Mutating an antibody against a gamma-glutamylcyclotransferase AIG2-like domain

Target, a gamma-glutamylcyclotransferase AIG2-like domain-containing protein from Micromonosporaceae (residues unprefixed): MPMLFSYGTLRDPAVQQATFGRLLTGQGDHLPGYAVTMLEITDPDVLAVSGQTHHPILVETGDEADSVPGAVFELTDDELVAADGYEVDDYYRVLVSLASGIRAWVYVAATP

Starting antibody Fv (heavy chain H:, light chain L:, each numbered sequentially): VH: EVQLVESGGGLVQPGGSLRLSCAASGFTINDYEIHWVRQAPGKGLEWVAYIYAYIRYTSYADSVKGRFTISADTSKNTAYLQMNSLRAEDTAVYYCARGDVINFGRLDYWGQGTLVTVSS VL: DIQMTQSPSSLSASVGDRVTITCRASQSISNYLAWYQQKPGKAPKLLIYSASTLQSGVPSRFSGSRSGTDFTLTISSLQPEDFATYYCQQEGQYTDHLTFGQGTKVEIK

Backbone model:
């Protein structure tokens, strides 16, 4: 079963219910060697839908002192596809190693 | 009933050491984060450190990194803050607080605190 | 670390007043902000998390809101038990460090 690390709104029960049709069982974890920065949203359609002027993005820093807290969730393959649909076109997923040793997917910014 | 009880505070000279304890009841500390937050007399709150024992993860504020060590003994349901090389500016009431592991950073239960005084 | 700036540092109000307290983050933190109440000699108490969600058991006269990096705690009708110091806290989404605002003391007029 694929594992997904979320530092954002996919941890929210309302988002989970809307995206997956169920609440997920999660576990706290951390993503070392990354930091979050804010990317300005310039697409007017995304601005109108999201109500946000900036999106968080992960930047690999290579510094173990940097760490992003979040939660890891076990998904079905179909649920991972649903998570892809929840994230806007500006994100894609990569496989990373969490502080716990769990290998999990995380969404990172698509090419600017 | 969720409870956190700090102990181990006292008077210590600069350069000295002290170990604080945070005894938890009503929940298993392995399922939560345990944070230390301090408050100097008449001042605001300052986050110090936390531990998530299940994944053996710790983090420290820059002001204490290298001097303080947080640990946990899950068999005693107790977290510890080992404070070394103490300075006058470490004088504060030290609280332990419970944090949710899914939604990091919200501290829903706090102990009543233990006073640490660093003075010549 | 992300800096949180509260204003005002103190205010005087009467029972029944509408009270607002603001907190500004030094960078975007989305809605990841908590509010705490602390009475003299007591530990802080969580009131609001995720900018606007009331913690269980907190009276509905407390509310929180966000506009960009500006966050507001509102007490719609101040009660005698609401005289306290209030702290905002960024919830650490972007770093595993937490930071608190300086506090706002609400005093009886």
């Amino acid at each position: 079963m694929p594992m997904l690390f979320s530092y954002g709104t996919l941890r929210d029960p309302a988002v989970q219910q809307a995206t997956f049709g169920r609440l997920l069982t999660g576990q706290g974890d951390h993503l070392p060697g990354y930091a979050v920065t804010m990317l300005e949203i310039t697409d007017p359609d995304v601005l109108a839908v999201s109500g946000q002027t900036h999106h968080p993005i992960l930047v690999e820093t290579g510094d173990e002192a940097d760490s992003v807290p979040g939660a890891v969730f076990e998904l079905t393959d179909d649920e991972l596809v649903a998570a892809d649909g929840y994230e806007v076109d500006d994100y894609y997923r990569v496989l990373v190693s969490l502080a716990s040793g769990i290998r999990a997917w995380v969404y990172v910014a698509a090419t600017p | 009933e969720v409870q956190l009880v700090e102990s181990g505070g006292g008077l210590v000279q600069p350069g000295g050491s002290l170990r604080l304890s945070c005894a938890a009841s009503g929940f298993t500390i392995n399922d939560y984060e345990i944070h230390w937050v301090r408050q100097a007399p008449g001042k605001g709150l300052e986050w110090v450190a936390y531990i998530y024992a299940y994944i053996r993860y710790t983090s420290y504020a820059d002001s204490v990194k290298g001097r303080f060590t947080i640990s946990a003994d899950t068999s005693k349901n107790t977290a510890y803050l080992q404070m070394n090389s103490l300075r006058a500016e470490d004088t504060a009431v030290y609280y332990c607080a419970r944090g949710d592991v899914i939604n990091f950073g919200r501290l829903d239960y706090w102990g009543q605190g233990t006073l640490v005084t660093v003075s010549s | 670390d992300i800096q949180m700036t509260q204003s005002p540092s103190s205010l005087s109000a009467s029972v029944g007043d509408r009270v607002t307290i603001t907190c500004r983050a030094s960078q975007s933190i989305s809605n990841y902000l908590a509010w705490y109440q602390q009475k003299p000699g007591k530990a802080p108490k969580l009131l609001i998390y995720s900018a606007s969600t009331l913690q269980s058991g907190v009276p509905s006269r407390f509310s929180g809101s966000r506009s960009g990096t500006d966050f507001t705690l509102t007490i719609s009708s101040l009660q005698p038990e609401d005289f306290a110091t209030y702290y905002c806290q960024q919830e650490g989404q972007y770093t595993d460090h937490l930071t608190f605002g300086q506090g706002t003391k609400v005093e009886i007029k």

All structures and binding outcomes here are computed, not measured in the lab.

1. Q: Is H:Y52→H/L:S28→F/L:Q93→Y predicted to improve on the starting design or regress? A: It is a large regression. H:Y52 in CDR-H2 originally packs against G28, while L:S28 grazes M38 and L:Q93 grazes Y7 and P69. The mutant has no reliable modelled pose. Shrinking one ring and adding two others could each spoil the fit, so no single mutation can be blamed.

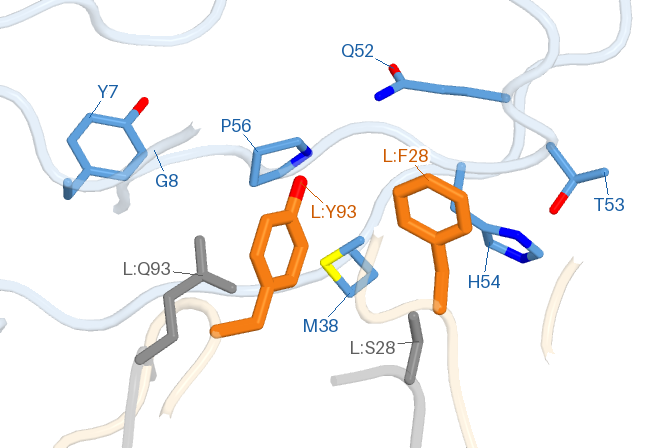
L:Q93→Y and L:S28→F near Y7, M38 and P56, with old side chains gray, new ones orange and target residues blue. Each close-up shows one of several predicted models, with close polar atoms joined by dashes; the text goes by what most predictions agree on, which may be fewer bonds.

2. Q: What happens to predicted binding with H:I102→Y? A: It falls sharply. In CDR-H3, H:I102 lies against G26, Q27 and A71, and its backbone hydrogen-bonds to R11. With tyrosine, the antibody cannot be placed confidently, suggesting that the long ring is too bulky here.

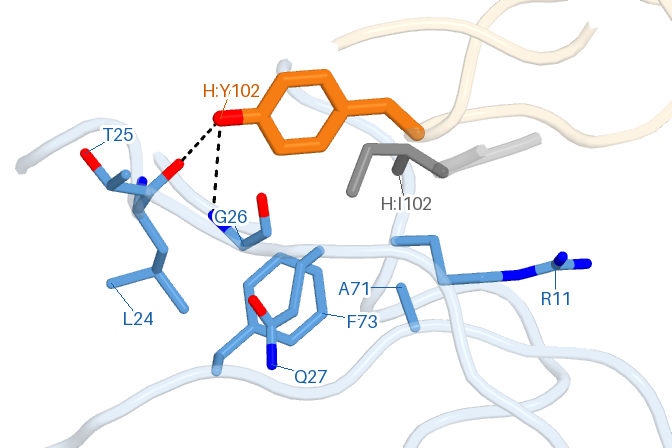
H:I102→Y near R11, G26, Q27 and A71.

3. Q: Does binding get better or worse with H:I102→V? A: Worse, most likely. Valine keeps G26 and A71 but loses the Q27 contact and the backbone hydrogen bond to R11, and H:Y50 stops packing on H30. With both a larger and a smaller residue faring worse, the site seems to suit isoleucine's size.

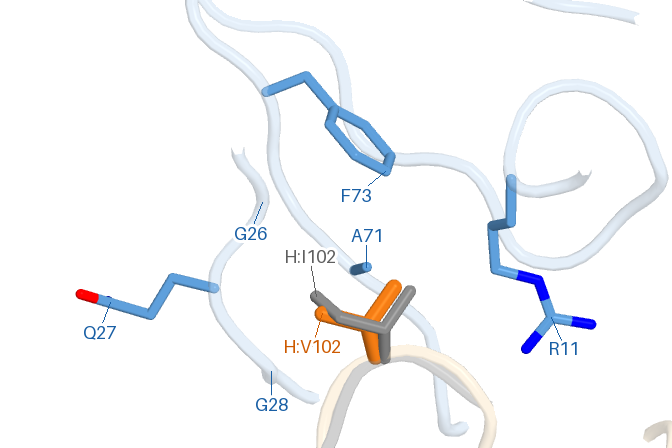
H:I102→V near R11, G26, Q27 and A71.

4. Q: Does H:Y52→V damage the interface? A: Yes, predicted binding suffers badly, and no dependable pose emerges. Glycine has no side chain, so G28 leaves the target's strand exposed for a flat ring to rest on. Short, branched valine probably cannot cover that surface.

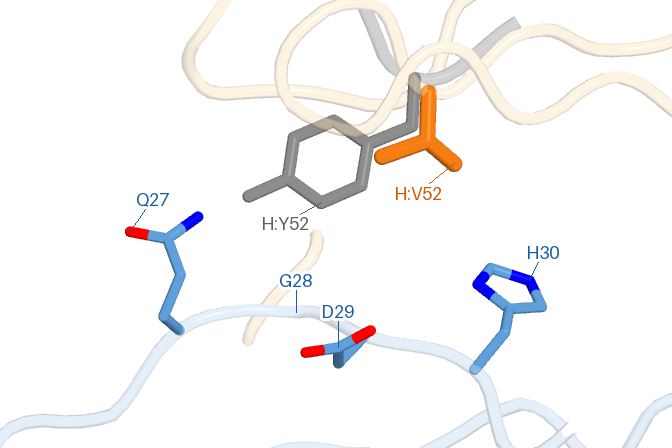
H:Y52→V laid onto the earlier pose, beside Q27, G28 and H30.

5. Q: Could H:N103→Q give a tighter hold? A: Yes, the predicted hold is tighter. Asparagine at this CDR-H3 position only brushes R11, whereas glutamine hydrogen-bonds to its backbone. The extra methylene plausibly brings the amide within reach. This mutant becomes the best design so far.

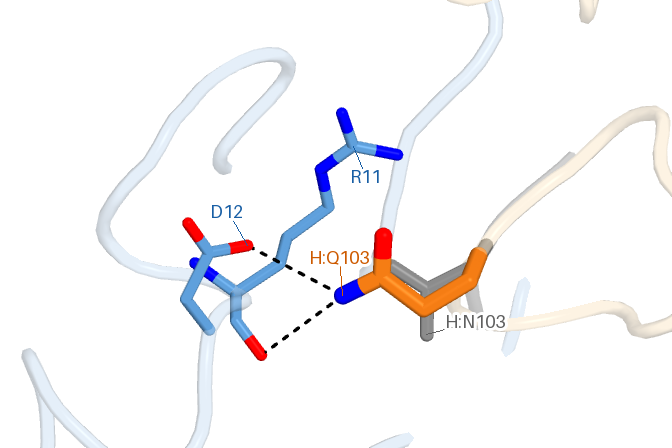
H:N103→Q beside R11 and D12.

6. Q: Does L:D96→P compromise binding? A: No, it strengthens predicted binding. Aspartate in CDR-L3 packs against P69; proline contacts S67 instead, and L:Y32 regains the hydrogen bond to R11 seen at the start. Proline may help by stiffening the loop or by removing a charge from beside a nonpolar ring. It is carried forward with H:N103→Q.

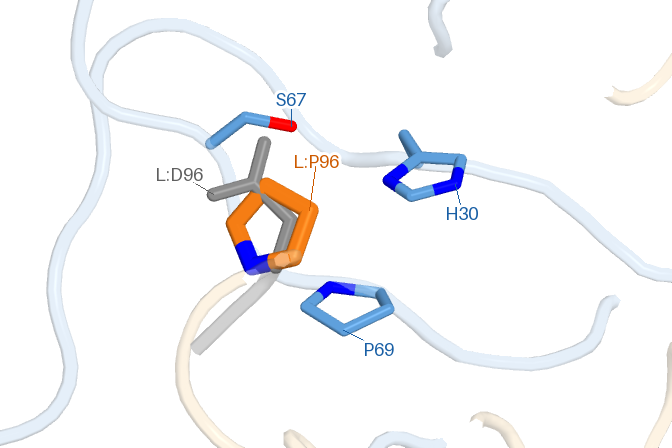
L:D96→P near H30, S67 and P69.

7. Q: Is H:Y54→L an improvement or a regression? A: Neither; it is predicted to perform on par with the best design so far. Both side chains pack against Q27, so this CDR-H2 contact apparently needs neither a ring nor a hydroxyl. Tyrosine stays.

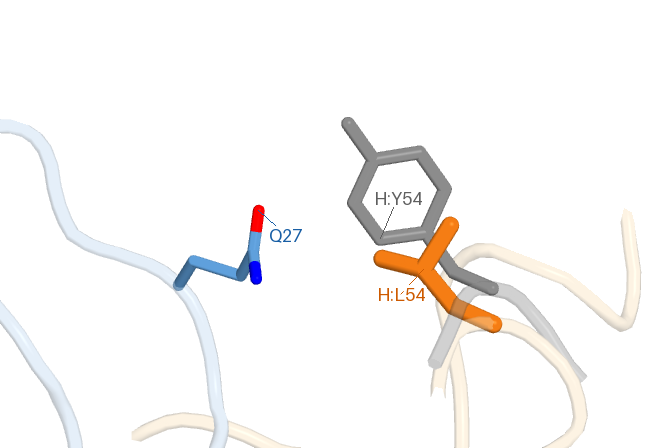
H:Y54→L beside Q27.

8. Q: What happens to binding with L:Y94→H? A: It likely drops steeply. L:Y94 in CDR-L3 rests on Y7, V36 and P56, a largely hydrophobic patch. The mutant yields no trustworthy pose, and the smaller, more polar histidine is probably a poor match for that patch.

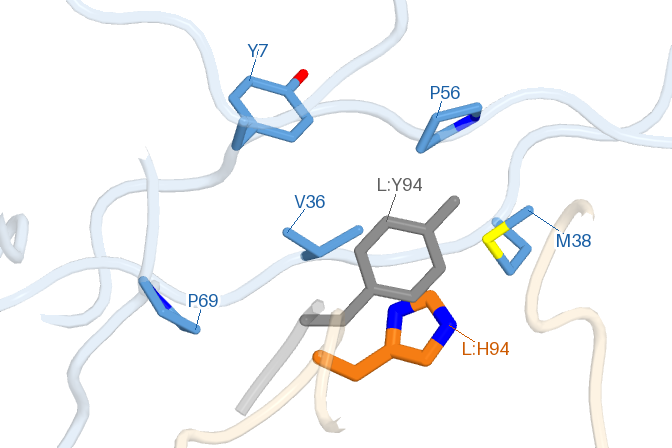
L:Y94→H laid onto the earlier pose, near Y7, V36 and P56.

9. Q: Is binding better or worse with H:I102→V/L:Y32→W/L:Y94→M? A: Much worse, most likely, with no clear pose. Tryptophan removes the CDR-L1 hydroxyl available to R11, and methionine takes the ring off the Y7/V36/P56 patch. H:I102→V is already unfavorable alone, so the light-chain mutations cannot be judged separately.

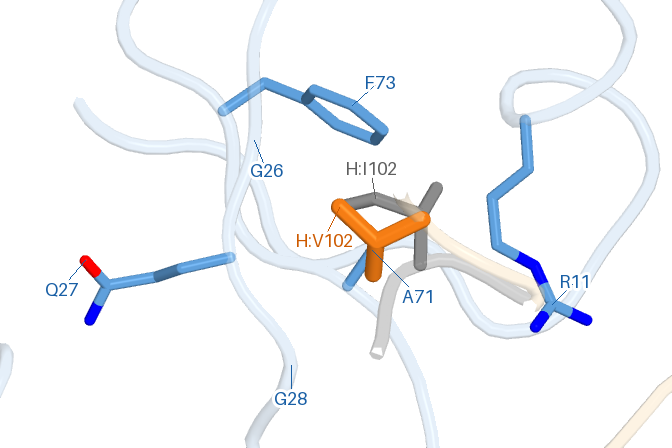
H:I102→V near R11, G26, Q27 and A71.

10. Q: Does H:Y57→F/L:S28→K/L:G92→T harm the interface? A: Yes, predicted binding suffers severely. H:Y57 in CDR-H2 packs against H30, S67 and A99 and hydrogen-bonds to S67, L:S28 touches M38, and L:G92 skims P69. The mutant drops a hydroxyl, adds a charge and replaces a flexible glycine. Its pose is too uncertain to show which matters.

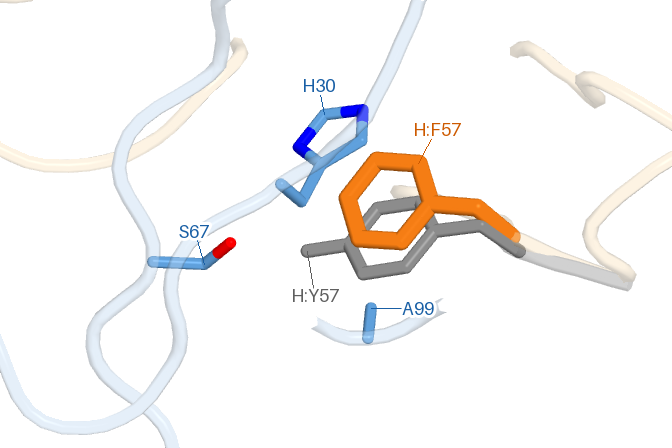
H:Y57→F laid onto the earlier pose, near H30, S67 and A99.

11. Q: Could H:Y52→S/H:Y57→G/H:F104→Q tighten the hold? A: No, the predicted hold is far looser, and no convincing pose remains. The mutations strip aromatic rings from G28, from H30, S67 and A99, and, in CDR-H3, from P69. Lost packing is the likely cause, though each ring's share is unknown.

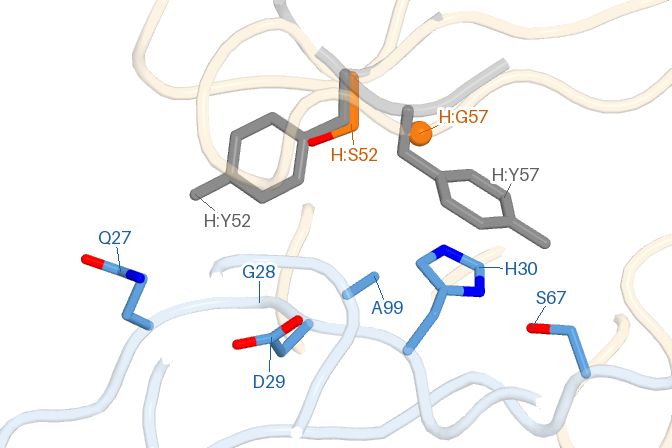
H:Y57→G and H:Y52→S laid onto the earlier pose, near G28, H30, S67 and A99.

12. Q: Does H:Y57→S/L:Y32→L/L:Y94→W compromise binding? A: Yes, heavily, in the prediction, and the antibody finds no firm placement. Serine offers little to pack against H30, leucine's side chain cannot hydrogen-bond to R11, and tryptophan may crowd V36 and P56. Any of these could contribute.

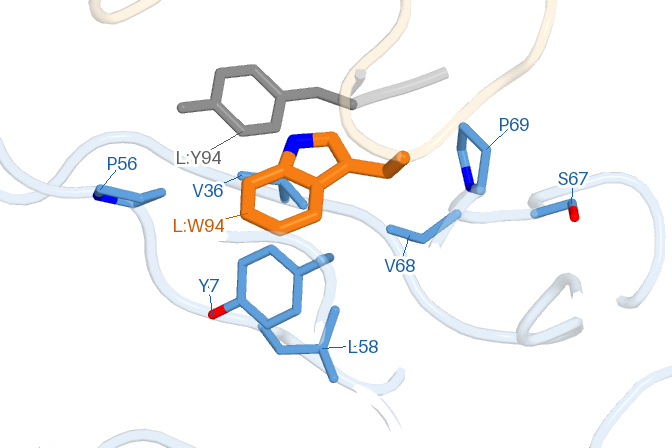
L:Y94→W laid onto the earlier pose, near Y7, V36 and P56.

13. Q: Is H:Y52→K/L:Y94→F/L:T95→L an improvement or a regression? A: A large predicted regression, without a credible pose. Lysine replaces the ring on G28, L:Y94 loses its hydroxyl, and leucine adds bulk where L:T95 just brushes S67 and P69. Since losing H:Y52 is costly by itself in mutant 4, this does not show that the L:Y94 hydroxyl is needed.

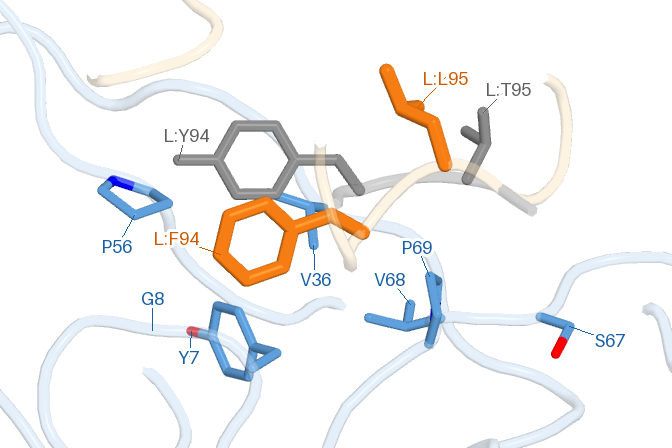
L:Y94→F and L:T95→L laid onto the earlier pose, near Y7, V36, S67 and P69.

14. Q: What happens to binding with H:Y52→E? A: It likely goes far down. Glutamate gains a hydrogen bond to H30 but gives up the packing on G28, and H:Q103 loses a hydrogen bond to D12. As with valine, the missing ring is the simplest explanation, and a new polar contact does not appear to compensate.

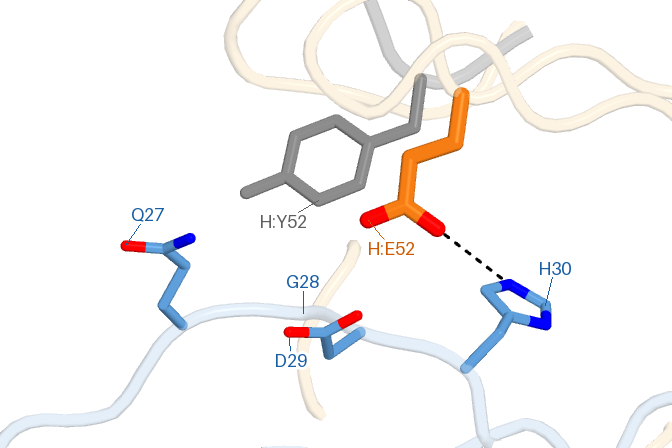
H:Y52→E near Q27, G28 and H30.

15. Q: Does binding get better or worse with H:D31→N/H:I34→M/H:Y57→F? A: Better, most likely, and all three mutations are kept. Neither CDR-H1 position touches the target steadily, before or after. H:F57 still packs against H30 and S67 but loses A99 and the hydrogen bond to S67. Elsewhere, H:Y52 gains a hydrogen bond to Q27, H:I55 reaches A99 and H:F104 meets R11, while the bond from H:Y50 to H30 and the contact of L:S28 with M38 disappear. The contacts do not reveal which mutation helps. They do suggest that the H:Y57 hydroxyl is dispensable, making the light-chain mutations the likelier trouble in mutant 10.

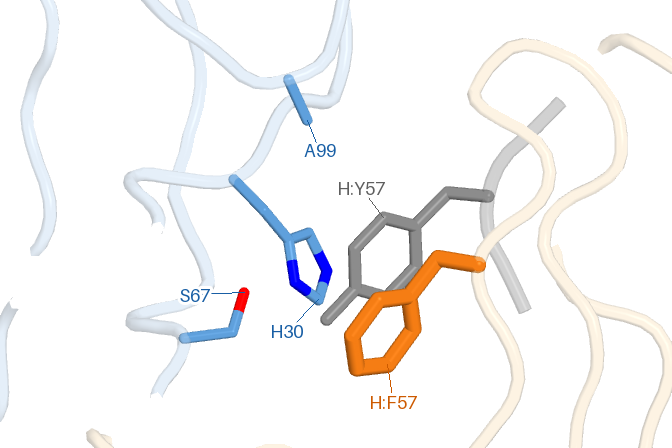
H:Y57→F near H30, S67 and A99.

The best design overall carries H:D31→N/H:I34→M/H:Y57→F/H:N103→Q/L:D96→P. It is predicted to bind far better than the start, although its modelled interface is only moderately certain.

Final sequence: VH: EVQLVESGGGLVQPGGSLRLSCAASGFTINNYEMHWVRQAPGKGLEWVAYIYAYIRFTSYADSVKGRFTISADTSKNTAYLQMNSLRAEDTAVYYCARGDVIQFGRLDYWGQGTLVTVSS VL: DIQMTQSPSSLSASVGDRVTITCRASQSISNYLAWYQQKPGKAPKLLIYSASTLQSGVPSRFSGSRSGTDFTLTISSLQPEDFATYYCQQEGQYTPHLTFGQGTKVEIK

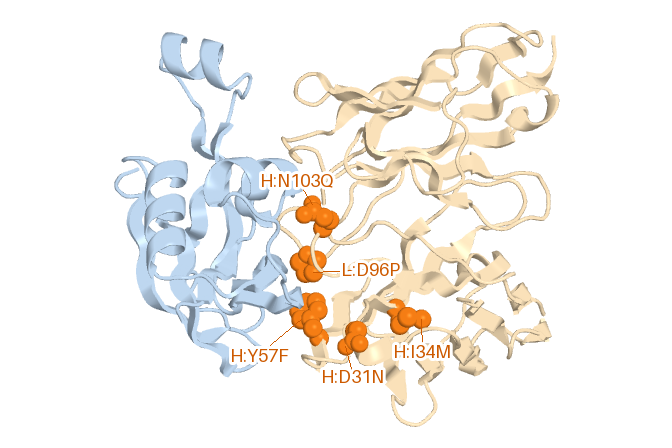
The final complex, with the target pale blue, the antibody pale orange and side chains that differ from the start as orange spheres.

For this target, the predictions favor close packing along the stretch from G26 to H30: tyrosine at H:52 over G28, isoleucine at H:102 against G26, Q27 and A71, and an aromatic ring at H:57 against H30 and S67. H:54 accepts tyrosine or leucine. They also favor tyrosine at L:94 on Y7, V36, M38 and P56, and proline over aspartate at L:96, which ends up against P69 along with H:F104.

R11 is the polar hub, making modelled hydrogen bonds with H:Q103, L:Y32, L:Q93 and the H:I102 backbone. Of these, the longer amide at H:103 is a gain in its own right, while L:Y32, L:Q93 and H:F104 are changed only in combinations, so their importance is less certain. The predictions argue against resizing H:I102, putting histidine at L:94, trading the H:Y52 ring for a small or charged side chain, and removing several contacting rings at once.